The surface this nanobody covers is a patch of loops and strand residues, mixing aromatic and charged side chains, on a DUF4440 domain-containing protein from Pseudomonadota. The structures are computer models, and every effect on binding is predicted from them rather than measured.

Target sequence: MARQGTERVWARALRDEEKAAIAERCERFVREEFKPRFLPQIRVTEFNYPVDIFGKWRGGQYSFIERFRSGFADNLGEEFDEAFTRLDHREDCLTETRFDVMWRRHTGRWFLLHAALTLEEALERVRTDELLWPIS

Starting nanobody: QLQLVESGGGLVQPGGSLRLSCEASGFTFRLHRMGWYRQAPGKQRELVAYIYILGITDYADSVKGRFTISRDNAKNTVYLQMNSLRPEDTAIYYCAKAQGPGSSDRSLYWGKGTPVTVSS

Computed backbone of the complex, before any changes:
């Protein structure tokens, strides 16, 4: 139970089993939708280029992440990760699991795009809304 | 080879309009996000407008409601319609192709620029 202002507000964090199930579903989405569409094969260039797409929990936030590899001469082969979409679990939805879908603008800042969606509703938006797609 | 060629800049009075064009070659234009940036004398280069693959757009606060970015995939061209121009819009305007995360020099390929001067 958490407080908000002068009133008590009930909160529900996801259990580990729930996180694992959500991760499994999102990993299937990445394998079946994102990878075939945006990374069917690694294409080496002289710039930063994508080498993987995957997802990861951090607390109550599930991020979709693109891994890049550098083709620049001064750091050739160095890898780094960039989150491009994030599902933020809503702890104030006590009887069902819902997420805010967060858009990462080209400037790197996160903005709320769709509030309080179920996982399947969120993934449908991730499938269809280009603001939520990997950069590659 | 990758090439971005801006055009349409020039001298215009305050309150006037200009349309910038950027013709692209050397890559599959329709599969890339594009942007317009500008650099005024003595200032850092800044975002003006950004357009995603399917045409969703994003703007700097200073130009919202006055500038419109658009693209024509058949012509490999991105446009910037600039209305209600002000002296502070004076800058060299650059077309940019996104090629990595963020807006760093390593994440964007730049054209040569087209100068815009807004003065009476």

Numbering is sequential along each chain, with no antibody scheme. Each round makes its replacements on the best design so far and is compared with it.

The first round, I53P in CDR2, is expected to help a great deal. Isoleucine made a backbone hydrogen bond to target E130, whereas proline rests against both E130 and W133. Its ring may hold the loop in a shape that suits this patch. Elsewhere, binder L31 meets target F38, binder H32 meets target S136, and binder Y52 hydrogen-bonds to target W103, while binder R33 loses its bond to the target P134 backbone. P53 is carried forward.

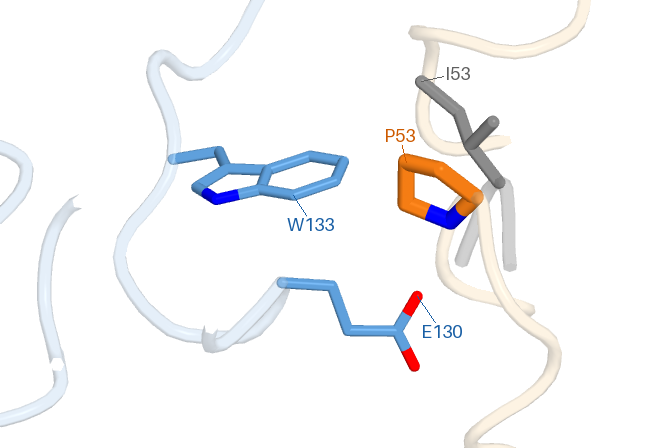
I53P beside target E130 and W133, with the old side chain gray, the new one orange and target residues blue. These views use one predicted model apiece and draw its polar contacts as dashes; only those that persist from model to model count as bonds in the text.

Y50F+L54I, both in CDR2, is expected to hurt badly. Y50 lay against target H106, and L54 against target E130 and W133, with a backbone hydrogen bond to E130. The variant cannot be placed with confidence, so the contacts cannot say whether the missing hydroxyl or the altered branching is responsible.

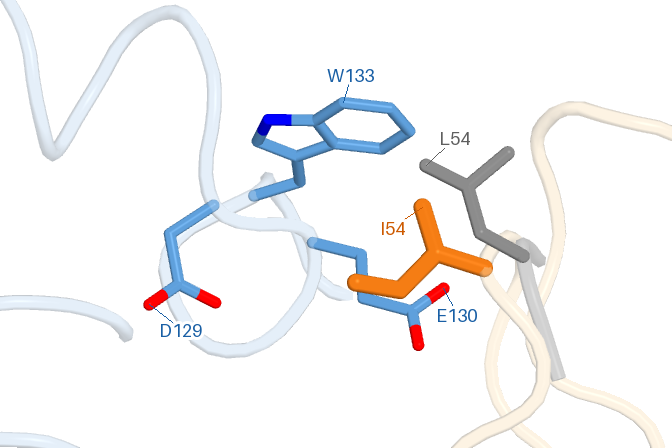
L54I laid onto the earlier design's pose, near target D129, E130 and W133.

In CDR1, H32S is expected to help. Histidine leaned on target S136, which the smaller serine only grazes, and binder K97 gains a hydrogen bond to the S136 backbone. Removing the ring plausibly lets that lysine reach the end of the target chain. S32 is kept.

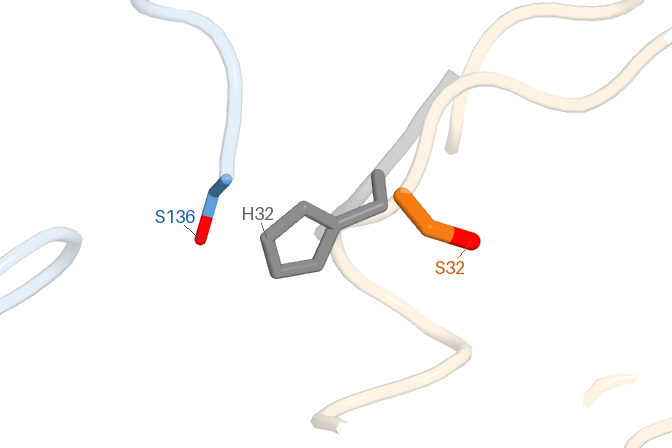
H32S next to target S136.

The CDR2 replacement D58S should make little difference. Aspartate formed a salt bridge with target R105 and both touched and hydrogen-bonded to target H106, while serine hardly reaches either. Those polar contacts may only just repay the cost of shedding water. D58 stays.

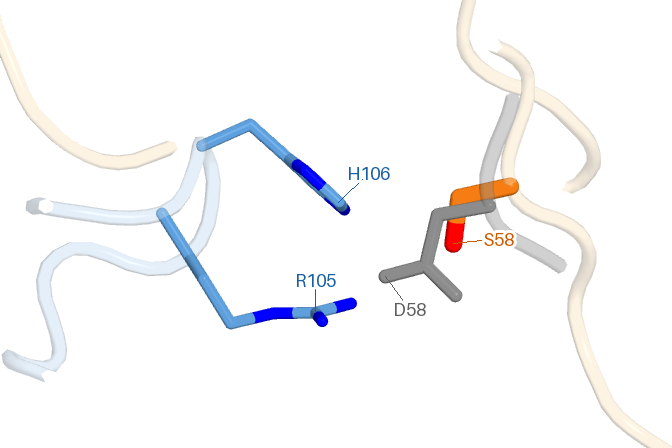
D58S with target R105 and H106.

L54F, in the same loop, is expected to hurt severely. Phenylalanine keeps leucine's backbone hydrogen bond to target E130 and its contacts with E130 and W133, but binder P53 loses touch with W133. The larger ring may crowd its neighbour, though so small a change explains the loss only partly.

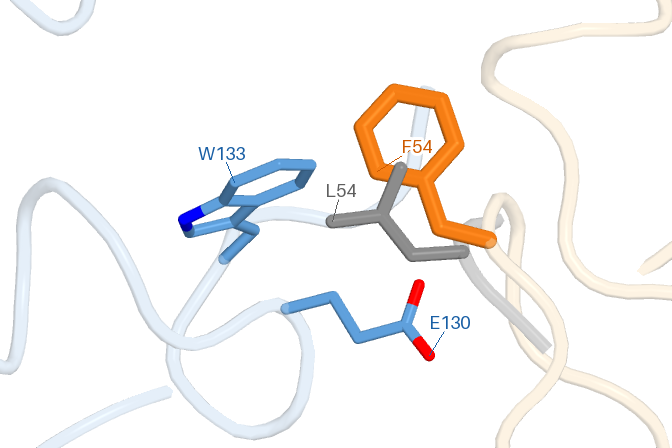
L54F beside target E130 and W133.

Pairing CDR1 and CDR3 replacements, L31K+G100L is expected to hurt. L31 had a hydrophobic contact with target F38, while lysine merely brushes target R37 and S136. At 100, leucine reaches target N48, F68 and F80, where glycine made little contact. Binder P53 also parts from target W133. The new packing apparently fails to cover the losses, but neither replacement can be blamed alone.

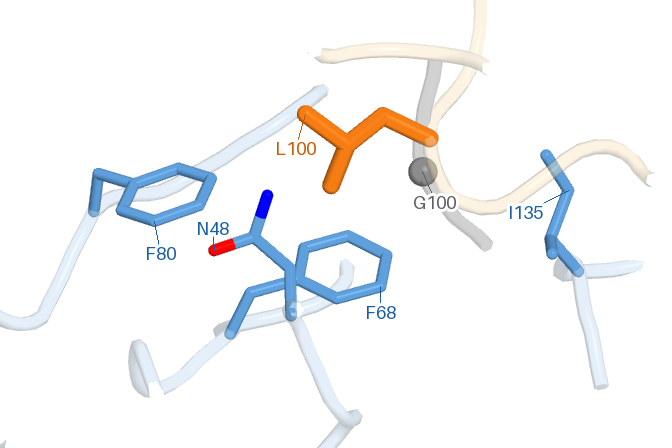
G100L among target N48, F68, F80 and I135.

With R33Y in CDR1, predicted binding is hurt heavily. Arginine hydrogen-bonded to the target W133 backbone and lay along target I135. Tyrosine does both and adds a bond to the target E130 backbone, although binder P101 comes off I135. These contacts hardly explain the drop. Arginine's flexibility, or its positive charge near backbone carbonyls, may be what matters.

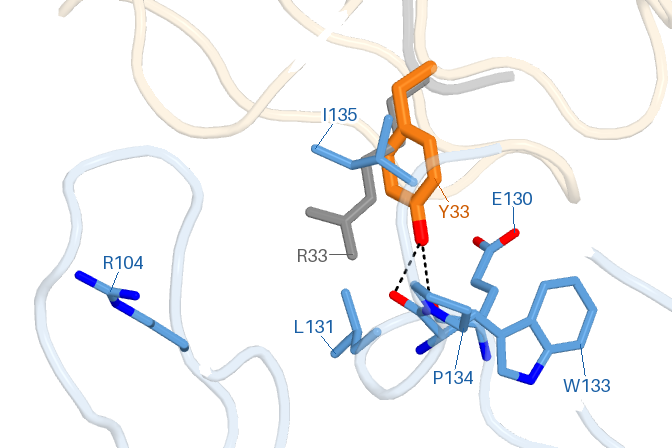
R33Y with target E130, W133, I135 and their neighbours.

Y50Q+Q99F, spanning CDR2 and CDR3, is expected to hurt. Position 50 trades ring packing against target H106 for a hydrogen bond, and F99 settles on target F47, which glutamine only skimmed. Meanwhile binder L31 leaves target F38, and binder R33 and P101 leave target I135. Those scattered losses may outweigh the added aromatic contact, with either replacement a possible cause.

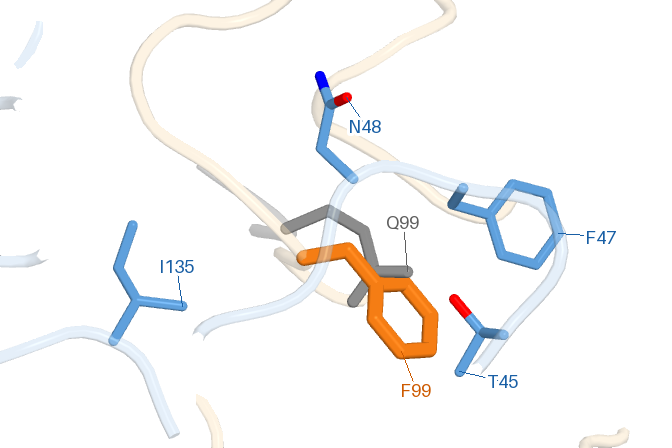
Q99F near target T45, F47, N48 and I135.

The round with Y52N in CDR2 is expected to hurt greatly. Tyrosine lay across target E130 and L131, and with asparagine the modelling finds no reliable binding position. A short polar amide probably cannot supply the ring's broad packing surface.

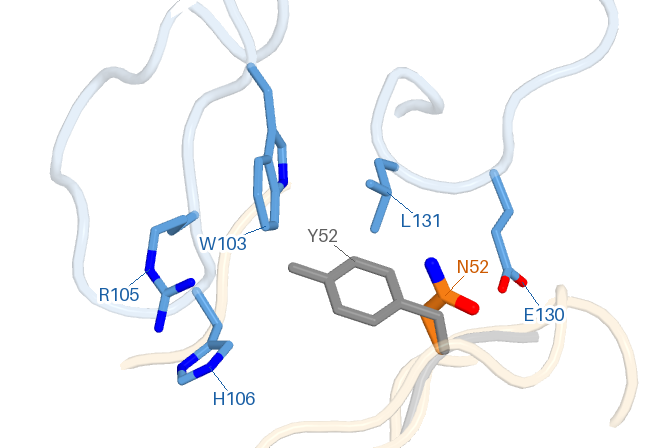
Y52N laid onto the earlier design's pose, with target W103, R105, H106, E130 and L131.

Reversing a CDR1 charge with R33D is expected to hurt a lot. Aspartate gives up the target W133 backbone and I135, instead touching and hydrogen-bonding to target H106, and the whole nanobody shifts. Binder R30 gains a salt bridge to target E130, but binder Y52 loses target E130 and L131. This suggests that arginine helps set the binder's position.

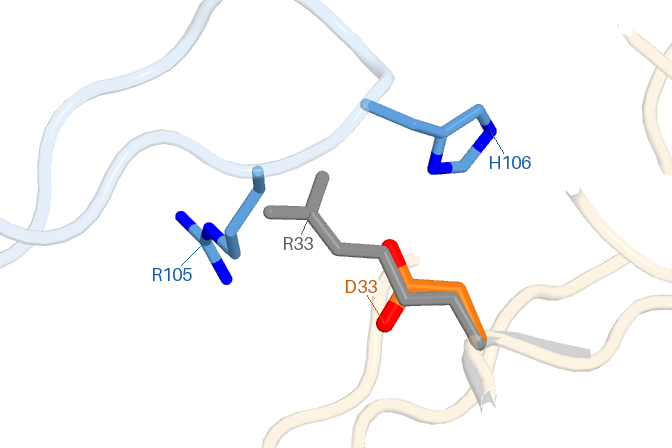
R33D near target R105 and H106, with the old binder laid onto the new pose.

Y109F in CDR3 is predicted to be about neutral. Either ring sits against target F47, so the hydroxyl seems dispensable. The best design so far retains Y109.

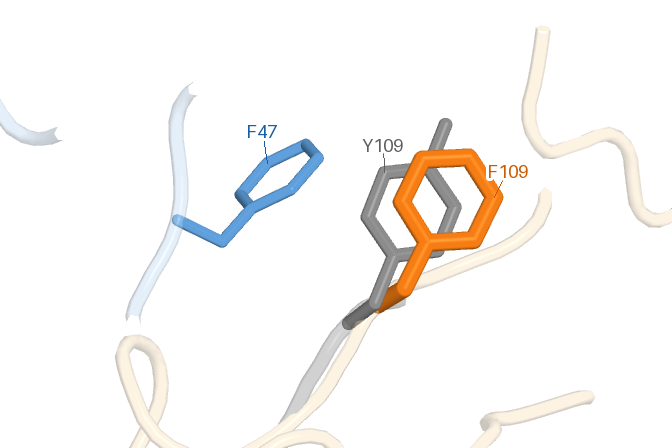
Y109F beside target F47.

T28E+G102S leaves expected binding roughly unchanged. In CDR1, threonine was at the fringe of target R43, and glutamate finds no lasting partner. In CDR3, glycine scarcely met target H106, whereas serine hydrogen-bonds to target E82 through both backbone and side chain. Binder P101 swaps target I135 for F80. The gains and costs may cancel, and neither replacement is kept.

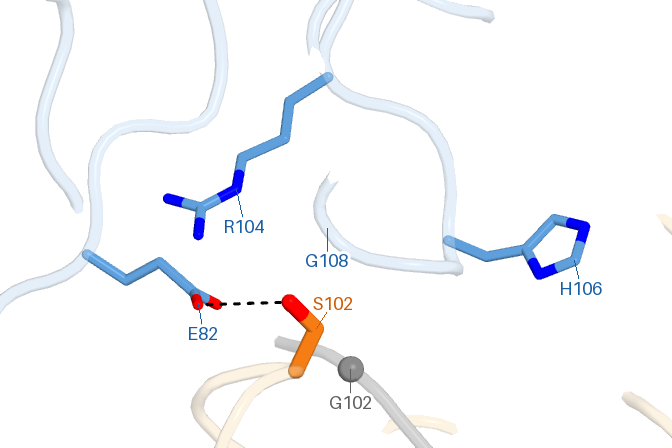
G102S with target E82, R104, H106 and G108.

R33F+Y109P is expected to hurt sharply. F33 lies against target W133, P134 and I135, but its ring cannot make arginine's hydrogen bond. P109 still touches target F47, while binder R106 loses its backbone bond to target N48. The result fits the other replacements of R33, although proline could also be distorting CDR3.

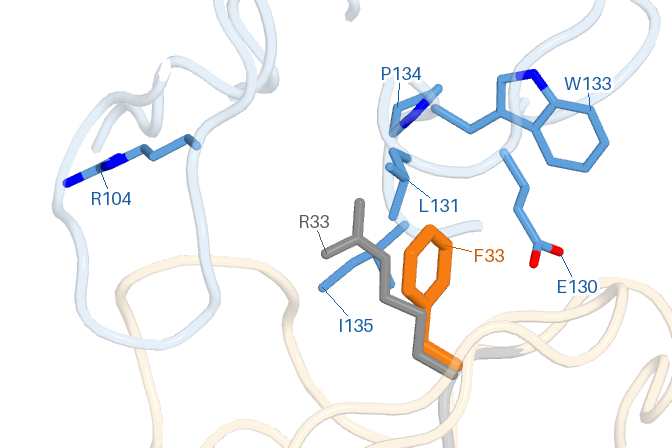
R33F with target W133, P134, I135 and their neighbours.

Y52R should hurt predicted binding by a wide margin. Arginine touches target E130 and L131 just as tyrosine did, and binder P101 loses target I135, so the contacts offer little explanation. Together with Y52N, it suggests that the site prefers a flat aromatic ring, even with an acidic residue close by.

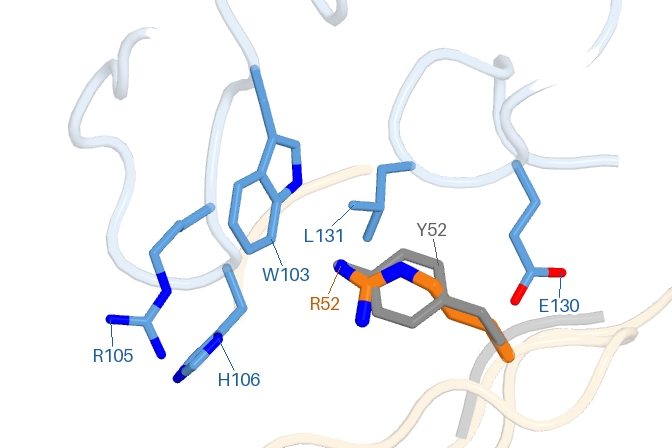
Y52R among target W103, R105, H106, E130 and L131.

Within CDR3, P101F+L108Y is expected to help. Proline touched target F68, E82 and I135. Phenylalanine leaves F68, keeps the other two and extends to target F84, R104, R105, H106 and G108. Y108 just grazes target H106 where leucine had no stable contact, and binder framework residue L47 also meets H106. Better filling by F101 is the likelier cause, though it was not tested alone. Both replacements are carried forward.

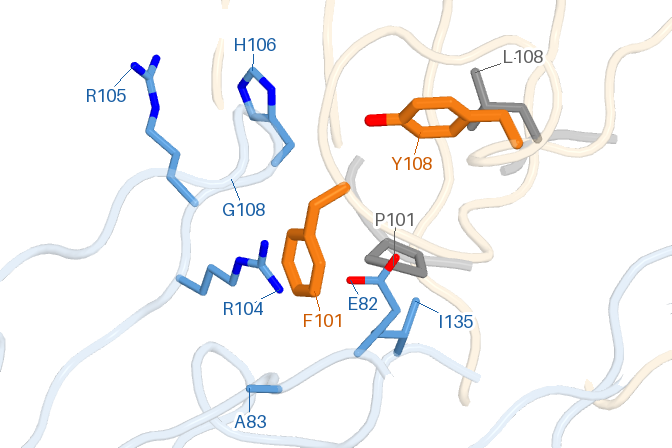
P101F+L108Y with target E82, R104, R105, H106, I135 and their neighbours.

Y52I+F101R is expected to hurt drastically. Y52 had hydrogen-bonded to target W103 and covered target E130 and L131, while F101 filled the area around target F84 and R104. Without these rings, no dependable pose emerges. The other replacements of Y52 suggest that losing it could be enough, so the effect of F101R remains unclear.

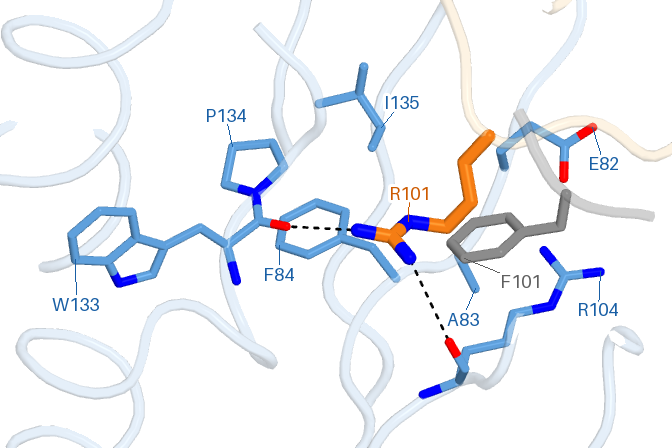
F101R laid onto the earlier design's pose, near target E82, F84, R104, W133 and I135.

The best design overall is I53P+H32S+P101F+L108Y. It has a confidently modelled interface and is predicted to bind far better than the start.

Final sequence: QLQLVESGGGLVQPGGSLRLSCEASGFTFRLSRMGWYRQAPGKQRELVAYIYPLGITDYADSVKGRFTISRDNAKNTVYLQMNSLRPEDTAIYYCAKAQGFGSSDRSYYWGKGTPVTVSS

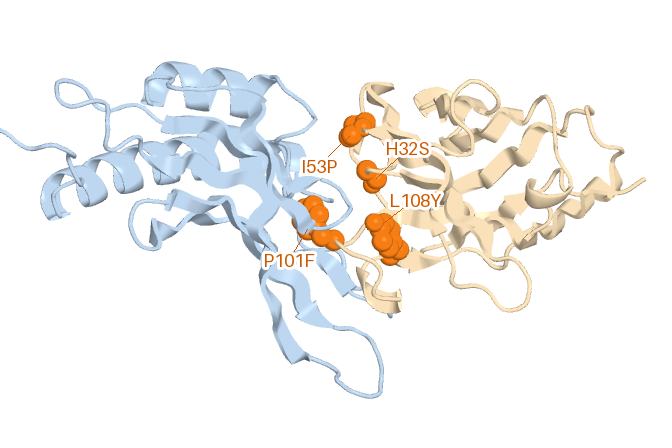
The whole final complex, with the target pale blue, the binder pale orange and side chains that differ from the start as orange spheres.

For this target, the predictions favor a CDR2 fitted closely around target E130, L131 and W133, with tyrosine at binder position 52, proline at 53 and leucine at 54. In CDR1 they favor arginine at 33, reaching the target W133 backbone, and a small serine at 32. In CDR3 they favor phenylalanine at 101, tested together with tyrosine at 108. Binder L31 and Y50 look worth keeping, though that evidence comes from paired replacements. Binder R106 also sits in the interface, salt-bridged to target D74, but was never varied, while position 58 tolerates serine and 109 phenylalanine.

The predictions argue against replacing binder R33 or Y52, enlarging L54, or adding contacts in one spot at the expense of the packing around it.